Redesigning a Helical Minibinder Against an HxlR-Type Domain

The target is an HTH hxlR-type domain-containing protein from Bacteria, and the sequence below may be only one domain of it. Proteins of this family are typically DNA-binding transcription regulators. The binder is a minibinder of 88 residues. Every structure here, and every verdict on binding, is computed rather than measured, so whether any of these designs really binds is unknown.

Target sequence: MSECKSPVSTALSLIGGKWKIAIIYNLRLEPVRFGELKRILAPITQQMLTKQLREMERDCLINRKVYEVIPPKVEYSLTDFGQSFMPVMESLCKWSTENKELMQSISKDSRVG

Starting binder: SSEAEVIALAEKYVNDPEAFVKGLAIAKKTGNKELVDAFILFVDFAYDYAEAKKKKGAKEEEKKVLEELKEAYSELLALAKEVEKENQ

Structure prediction before any mutation:
Amino acid sequence: MSECKSPVSTALSLIGGKWKIAIIYNLRLEPVRFGELKRILAPITQQMLTKQLREMERDCLINRKVYEVIPPKVEYSLTDFGQSFMPVMESLCKWSTENKELMQSISKDSRVG
Amino acid sequence: SSEAEVIALAEKYVNDPEAFVKGLAIAKKTGNKELVDAFILFVDFAYDYAEAKKKKGAKEEEKKVLEELKEAYSELLALAKEVEKENQ
Repeated sequence: MSECKSPVSTALSLIGGKWKIAIIYNLRLEPVRFGELKRILAPITQQMLTKQLREMERDCLINRKVYEVIPPKVEYSLTDFGQSFMPVMESLCKWSTENKELMQSISKDSRVG
Repeated sequence: SSEAEVIALAEKYVNDPEAFVKGLAIAKKTGNKELVDAFILFVDFAYDYAEAKKKKGAKEEEKKVLEELKEAYSELLALAKEVEKENQ
């Protein structure tokens, strides 16, 4: 049996990148319309948001609901699997908050180059 | 496509719900799910634009929604052209 990736590396392949954690966070409490999600995540483009959401739907992190009514709407919500990430996100938030001053110093003065 | 053309199309679907129903039916007959979704999203943004125009003091919101509407139109047009070529 081959172990090509760690469990953390596998998790990062699903939720990693610039946008997916932010999408999960903003879907945590209630379904959100596409347009509202796009505005929250500005300056994301429609093409990039569509791409991210397609990937997350394929990966079973979110549901897409299309309401063919007038006015129409498209909403996104977390699946149970997507929701199960929330304790992990809370831990990341706690870690970032506990190290706030150092992290602010890093973002202001140093760039890895 | 001009900004005036995008606004005119958005107003058509907001002011004529039957045009939306007919357009949706046409999109569905193509069998292209992306085209159907792009059409619905364009009309979703068209209603947002109509609402932004009604609000007093919401000029910045109106500008942002107009840019989103133009972006949605561009995606819809590209998919519609792609579907037309596939039916050749």

The site has two parts. One is helical: F34, G35, K38 and R39, then Q46 and Q47, with R54 further along. R33 and T45 sit in loops beside these helices. The other part is a pair of strands, with R64, V66 and Y67 on one and K73 and V74 on the other, joined by a loop running from E68 to P72. The surface is rich in positive charge (R33, K38, R39, R54, R64, K73), but it also has greasy patches at F34, V66 and the I70-P71-P72 stretch.

The starting binder meets this site with three helices. Helix 2 lays P17 and F20 on target I70, and pairs K28 with target E68. Helix 3 mixes acids (D37, D44, D48) facing target arginines with nonpolar residues (I40, L41, V43, F45). Helix 4 offers E68, E71 and E75 to target R39, K38 and Q47. Each step below changes the current lead, and a change is carried forward only if the predicted binding improves.

Step 1. The I40L + E68D mutations are predicted to spare affinity for the target, and the starting design remains the current lead. I40, on helix 3, rests on target V66, and leucine does the same. E68, on helix 4, pairs with target R39; the aspartate keeps that salt bridge, adds one to target K38, and leans on K38 instead of R39. Both replacements preserve the character of the original side chain, greasy for greasy and acid for acid, which probably explains the small effect.

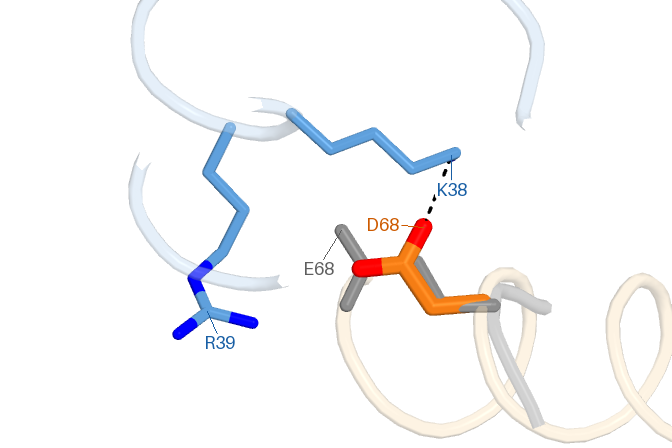
Close-up of E68D on the binder beside target K38 and R39, with the old side chain in gray, the new one in orange and the target's residues in blue. Each close-up shows one of several predicted models, with close polar atoms joined by dashes; the text follows the consensus of the predictions, so the two can differ.

Step 2. The variant carries E71Q + E75Q, and its predicted verdict is strongly destabilizing for binding; the current lead stays. Both positions are on helix 4. E71 forms a salt bridge with target K38, hydrogen-bonds to the backbone of target Q46 and touches T45 and Q46. As glutamine it keeps only the contact with Q46. E75 gives up its hydrogen bond to target Q47 and is left with no steady partner. Glutamine is close to glutamate in size but has no charge, so the lost pairing with K38 is a likely contributor. The two mutations came together, so their shares can't be separated.

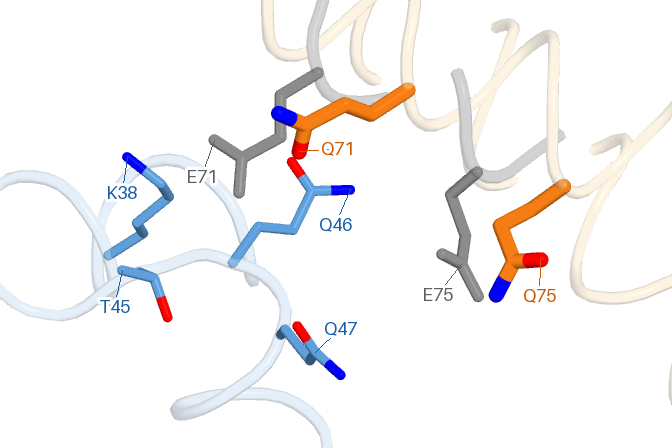
Close-up of E71Q and E75Q on the binder, with target K38, T45, Q46 and Q47.

Step 3. For P17R + V43F, the model expects binding to fall, so the current lead is unchanged. P17, on helix 2, touches target I70, and the arginine still does. V43, on helix 3, touches target P72, and the larger phenylalanine still does. The contacts therefore don't explain the loss, and nothing here tells us which mutation is responsible. The useful lesson is that keeping a contact on paper doesn't guarantee keeping the predicted affinity.

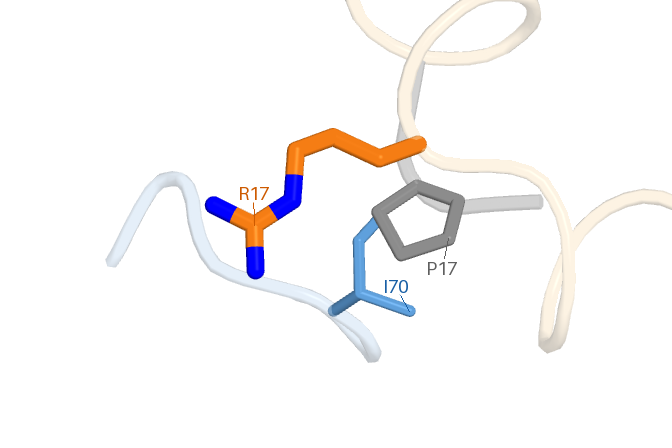
Close-up of P17R near target I70, with the old binder laid onto the new pose.

Step 4. Relative to the current lead, K28H + D44K is predicted to make the interaction with the target much weaker, and it is set aside. In the lead, K28 on helix 2 pairs with target E68. D44 on helix 3 forms a salt bridge with target R33, rests on K73 and hydrogen-bonds to the backbone of V74. For the variant, the modelling settles on no reliable placement at either position, so there are no new contacts to compare. D44K does put a positive charge where the lead faces R33 and K73, and repulsion is a reasonable suspect, though K28H changed at the same time.

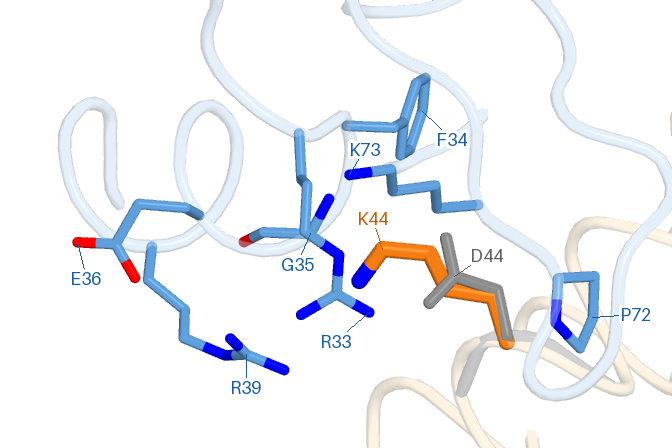
Close-up of D44K laid onto the earlier design's pose, near target R33, F34, G35, E36, R39, P72 and K73.

Step 5. On the matter of L41I + E51A, binding is predicted to improve, and this variant becomes the current lead. Both residues are on helix 3. L41 sits against target F34, and isoleucine, equally greasy, stays there. E51 has no steady contact with the target, and neither does the alanine. Elsewhere, D44 loses its hydrogen bond to the backbone of target V74. Nothing in these contacts accounts for the gain, so it is best credited to the pair without a mechanism.

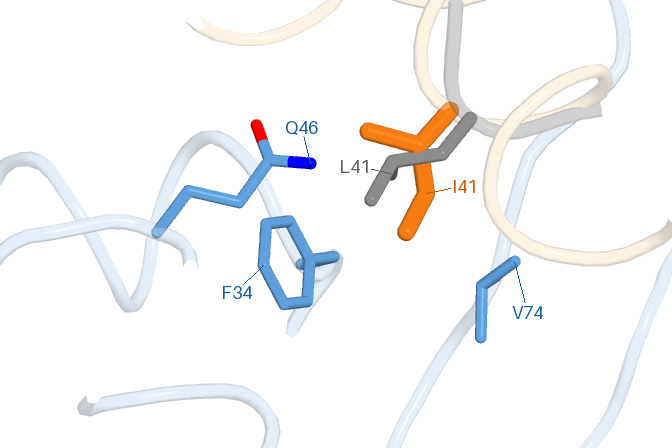
Close-up of L41I on the binder, with target F34, Q46 and V74.

Step 6. In the E34D + Y47F variant, the interaction with the target is predicted to be strengthened, and it becomes the current lead. Both positions are on helix 3. E34 pairs with target R54 and also rests against it; the shorter aspartate keeps the salt bridge but not the packing. Y47 covers target I70, P71 and P72, and phenylalanine covers the same three. The tyrosine's hydroxyl therefore seems dispensable in this nonpolar spot. F45 loses its contact with target F34, so the contact list doesn't show where the improvement comes from.

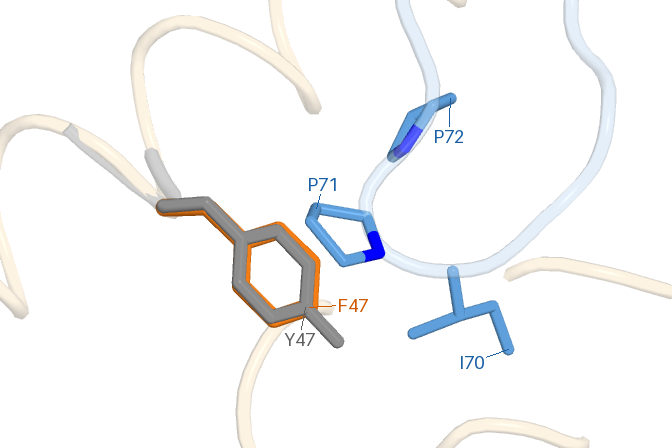
Close-up of Y47F on the binder, with target I70, P71 and P72.

Step 7. The E68D + K85R mutations are predicted to compromise affinity for the target, and the current lead stays. Both are on helix 4. Binder E68 pairs with target R39 and packs against it. Aspartate loses the packing but holds salt bridges to both K38 and R39. K85 touches nothing on the target before or after. F45 regains target F34, while I40 loses K73. This mixed balance doesn't explain the fall. E68D also appeared in step 1 without a predicted penalty, so its effect may depend on what surrounds it or what accompanies it.

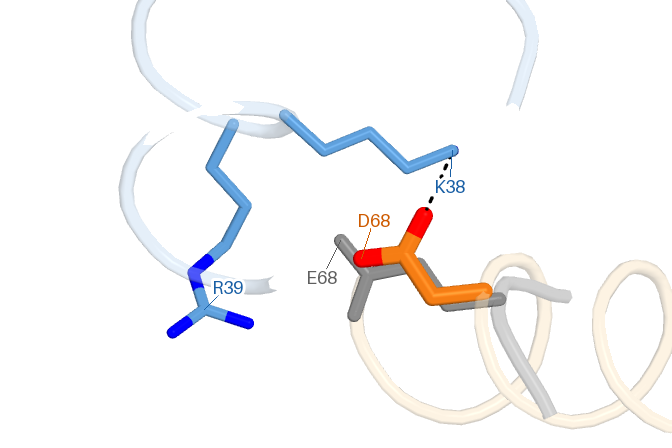
Close-up of E68D on the binder in this later background, with target K38 and R39.

Step 8. The variant carries D48E + E71M, and its predicted verdict is strongly destabilizing for binding; the current lead stays. On helix 3, D48 pairs with target R33 and R39, and glutamate keeps both salt bridges. On helix 4, E71 loses everything: the salt bridge with target K38, the hydrogen bond to the backbone of Q46, and its packing on T45 and Q46. Methionine has no charge to offer K38. The contacts point toward position 71, although the pairing prevents a firm assignment.

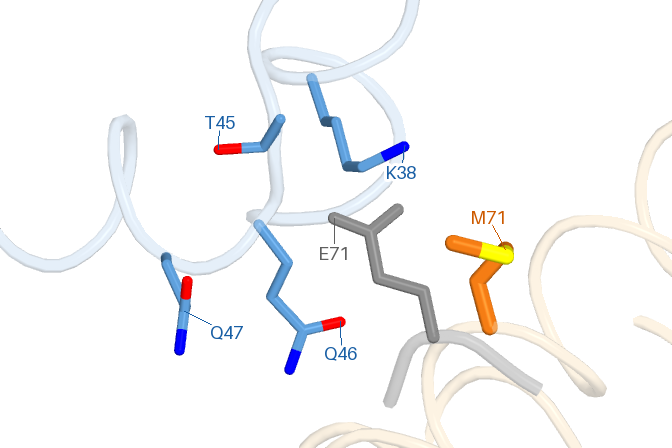
Close-up of E71M on the binder, with target K38, T45, Q46 and Q47.

Step 9. For D37A + I40V, the model expects binding to rise, and the variant becomes the current lead. Both residues are on helix 3. D37 gives up its salt bridge with target R64, and the alanine merely rests against that arginine. But D34, acquired in step 6, now pairs with R64 as well as R54, so R64 still has an acidic partner. I40 touches target P72, K73 and V74; valine keeps these and adds V66. I41 also gains V74. The added nonpolar contact may help, but the two mutations can't be credited separately.

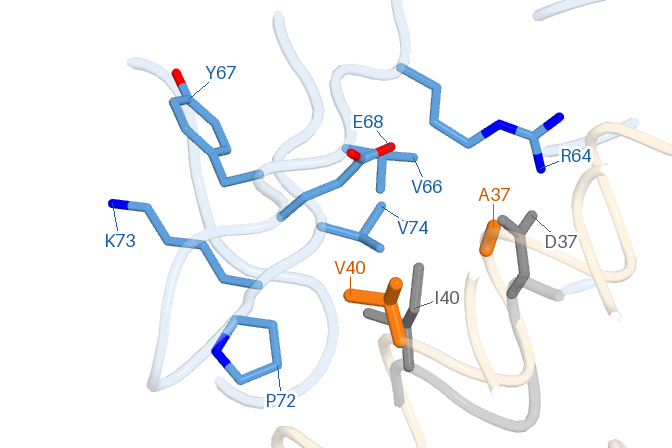
Close-up of I40V and D37A on the binder, with target R64, V66, Y67, E68, P72, K73 and V74.

Step 10. Relative to the current lead, F20Y + A37Y is predicted to make the interaction with the target weaker, so it is not kept. On helix 2, F20 rests on target I70 and P72. Tyrosine keeps both, touches target E68 and hydrogen-bonds to that residue's backbone. On helix 3, A37 touches target R64, and the bulkier tyrosine adds V66. Contacts increase at both positions while predicted binding drops, so the contacts don't explain the result. A longer contact list is not the same as a better interface.

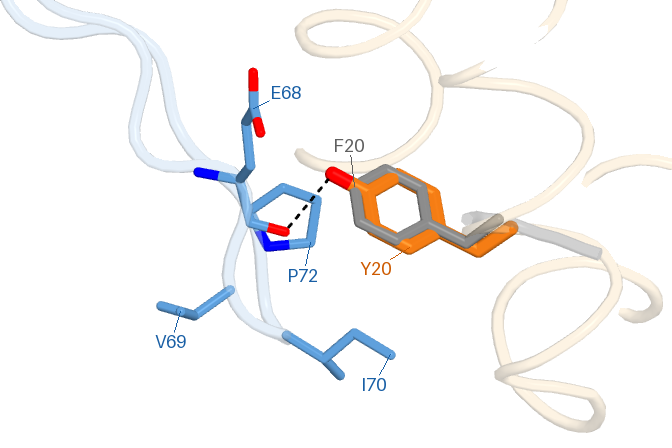
Close-up of F20Y on the binder, with target E68, V69, I70 and P72.

Step 11. On the matter of K28Y + E71N, predicted binding is essentially unaffected, and the current lead stays. On helix 2, K28 exchanges its salt bridge with target E68 for a tyrosine that packs on the same residue and hydrogen-bonds to it. On helix 4, E71 loses its salt bridge with target K38 and its hydrogen bond to the backbone of Q46, leaving asparagine with only the packing on Q46. The binder's own E68 moves its packing from target R39 to Q46. One possibility is that the new tyrosine contacts offset the losses at 71, but the pair can't show that.

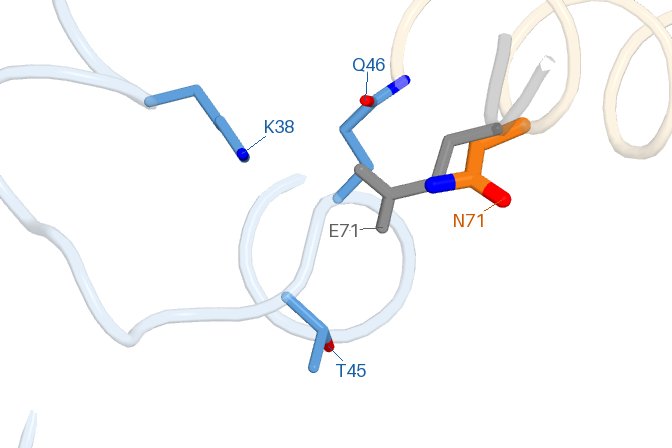
Close-up of E71N on the binder, with target K38, T45 and Q46.

Step 12. In the K28R + D48E variant, the interaction with the target is predicted to be about preserved, and the current lead stays. Arginine at 28 on helix 2 keeps the salt bridge with target E68. Glutamate at 48 on helix 3 keeps those with target R33 and R39. Each mutation preserves its charge, the likely reason so little changes. This also bears on step 8, where D48E came with a large predicted loss: suspicion shifts further toward E71M.

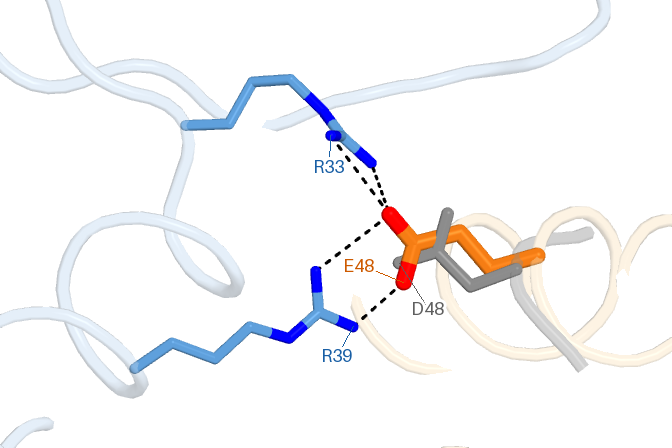
Close-up of D48E on the binder, with target R33 and R39.

Step 13. The F47Y + E75L mutations are predicted to spare affinity for the target, with no change of lead. On helix 3, tyrosine returns to position 47 and keeps target P71 and P72 but loses I70. On helix 4, E75 only grazes target Q46 and Q47, while leucine packs on both. Meanwhile E71 loses its salt bridge with target K38. Gains and losses may roughly cancel, and neither mutation is tested alone.

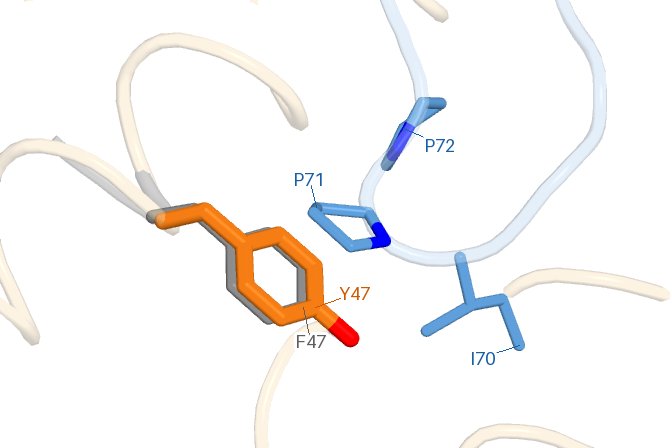
Close-up of F47Y on the binder, with target I70, P71 and P72.

Step 14. The variant carries F45W + E86A, and its predicted verdict is about neutral for binding; the current lead stays. F45, on helix 3, packs on target F34 and G35. The larger tryptophan leaves F34, keeps G35, reaches K38, R39 and Q46, and hydrogen-bonds to Q46. Around it, the binder's E68 switches its salt bridge from target R39 to K38 and hydrogen-bonds to Q46, while E71 loses K38. E86, on helix 4, has no steady contact in either form. The interface seems to rearrange here without a net predicted benefit.

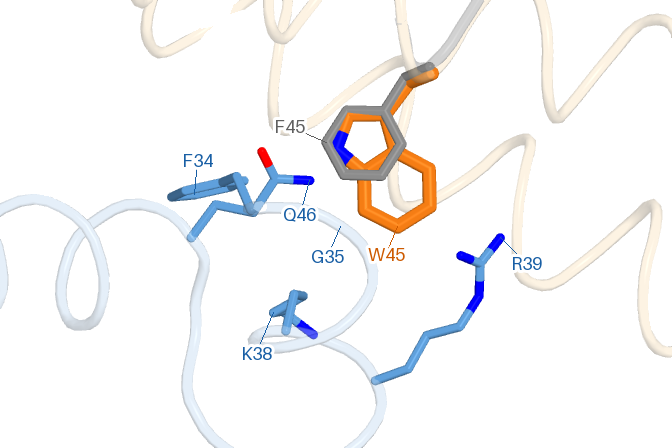
Close-up of F45W on the binder, with target F34, G35, K38, R39 and Q46.

Step 15. For D48E + L79V, the model expects binding to hold at about the same level, and the current lead stays. Glutamate at 48 on helix 3 again pairs with target R33 and R39. On helix 4, L79 only brushes target R54, and valine does no more. The binder's E68 loses its packing on target R39. With the acid at 48 preserved and 79 at the margin, a small effect is unsurprising.

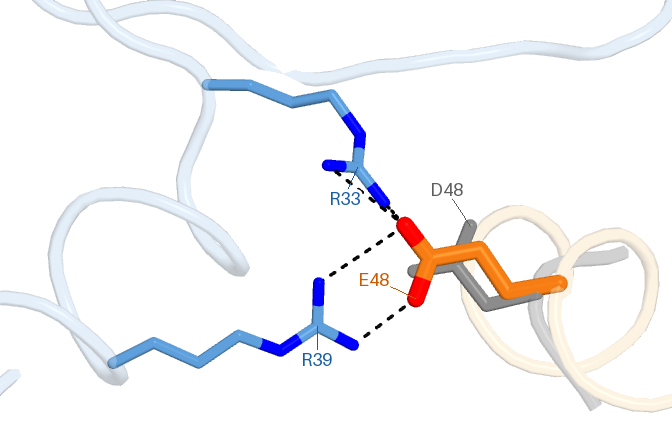
Close-up of D48E on the binder in this second pairing, with target R33 and R39.

Step 16. Relative to the current lead, K28L + F47R is predicted to make the interaction with the target neither clearly stronger nor clearly weaker, so the lead stands. Leucine at 28 on helix 2 cannot form the salt bridge with target E68 and only skims it. Arginine at 47 on helix 3 keeps target P71 and P72 but loses I70. D44 also loses its contact with P72. The contacts shrink without a matching predicted cost, and they don't say why.

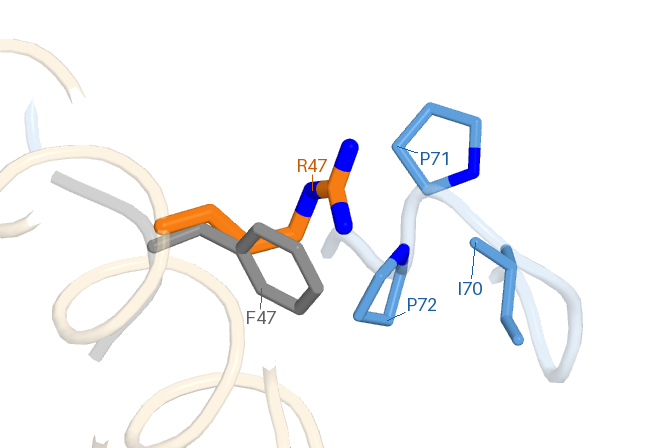
Close-up of F47R on the binder, with target I70, P71 and P72.

The best design overall is the lead from step 9, which carries E34D, D37A, I40V, L41I, Y47F and E51A. Its binding is predicted to be far better than that of the starting design.

Final binder: SSEAEVIALAEKYVNDPEAFVKGLAIAKKTGNKDLVAAFVIFVDFAFDYAAAKKKKGAKEEEKKVLEELKEAYSELLALAKEVEKENQ

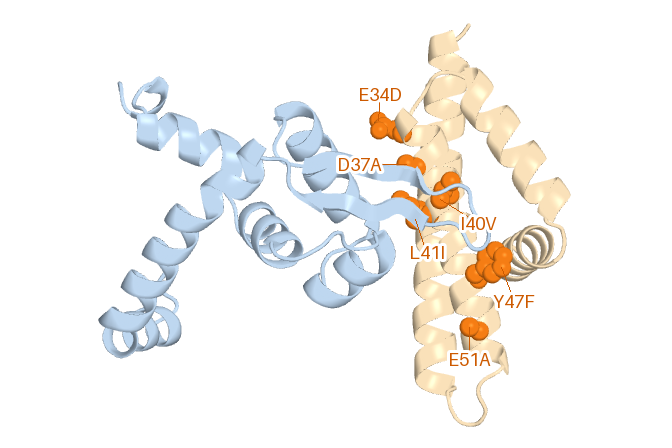
The whole final complex, with the target in pale blue, the binder in pale orange and the side chains that differ from the start shown as orange spheres.

What does this target want from a binder? The predictions favor acids facing its basic patches. D44 belongs by target R33 and K73, and the one lysine tried there came with a large predicted loss, though alongside K28H. Position 48 needs an acid for R33 and R39, and aspartate and glutamate look interchangeable. D34 serves R54 and R64. At 71, glutamate is the safest choice for K38 and Q46: glutamine and methionine each appeared in a much weaker pair, although asparagine held level beside K28Y. At 68 an acid suits K38 and R39, with glutamate the safer choice, since aspartate was neutral once and unfavorable once.

The nonpolar surface calls for modest greasy side chains: V40 and I41 toward V66, V74 and F34, with P17, F20 and V43 around I70 and P72. Alanine is enough at 37. Position 45 accepts phenylalanine or tryptophan, and 47 tolerates phenylalanine, tyrosine and even arginine in the pairs tried. Position 28 is also forgiving, since arginine, tyrosine and leucine all held about level there.

What the predictions advise against is positive charge near R33 and K73, the loss of the acid at 71, and added bulk justified only by extra contacts. Since every variant changed two residues at once, these remain leanings to test one mutation at a time.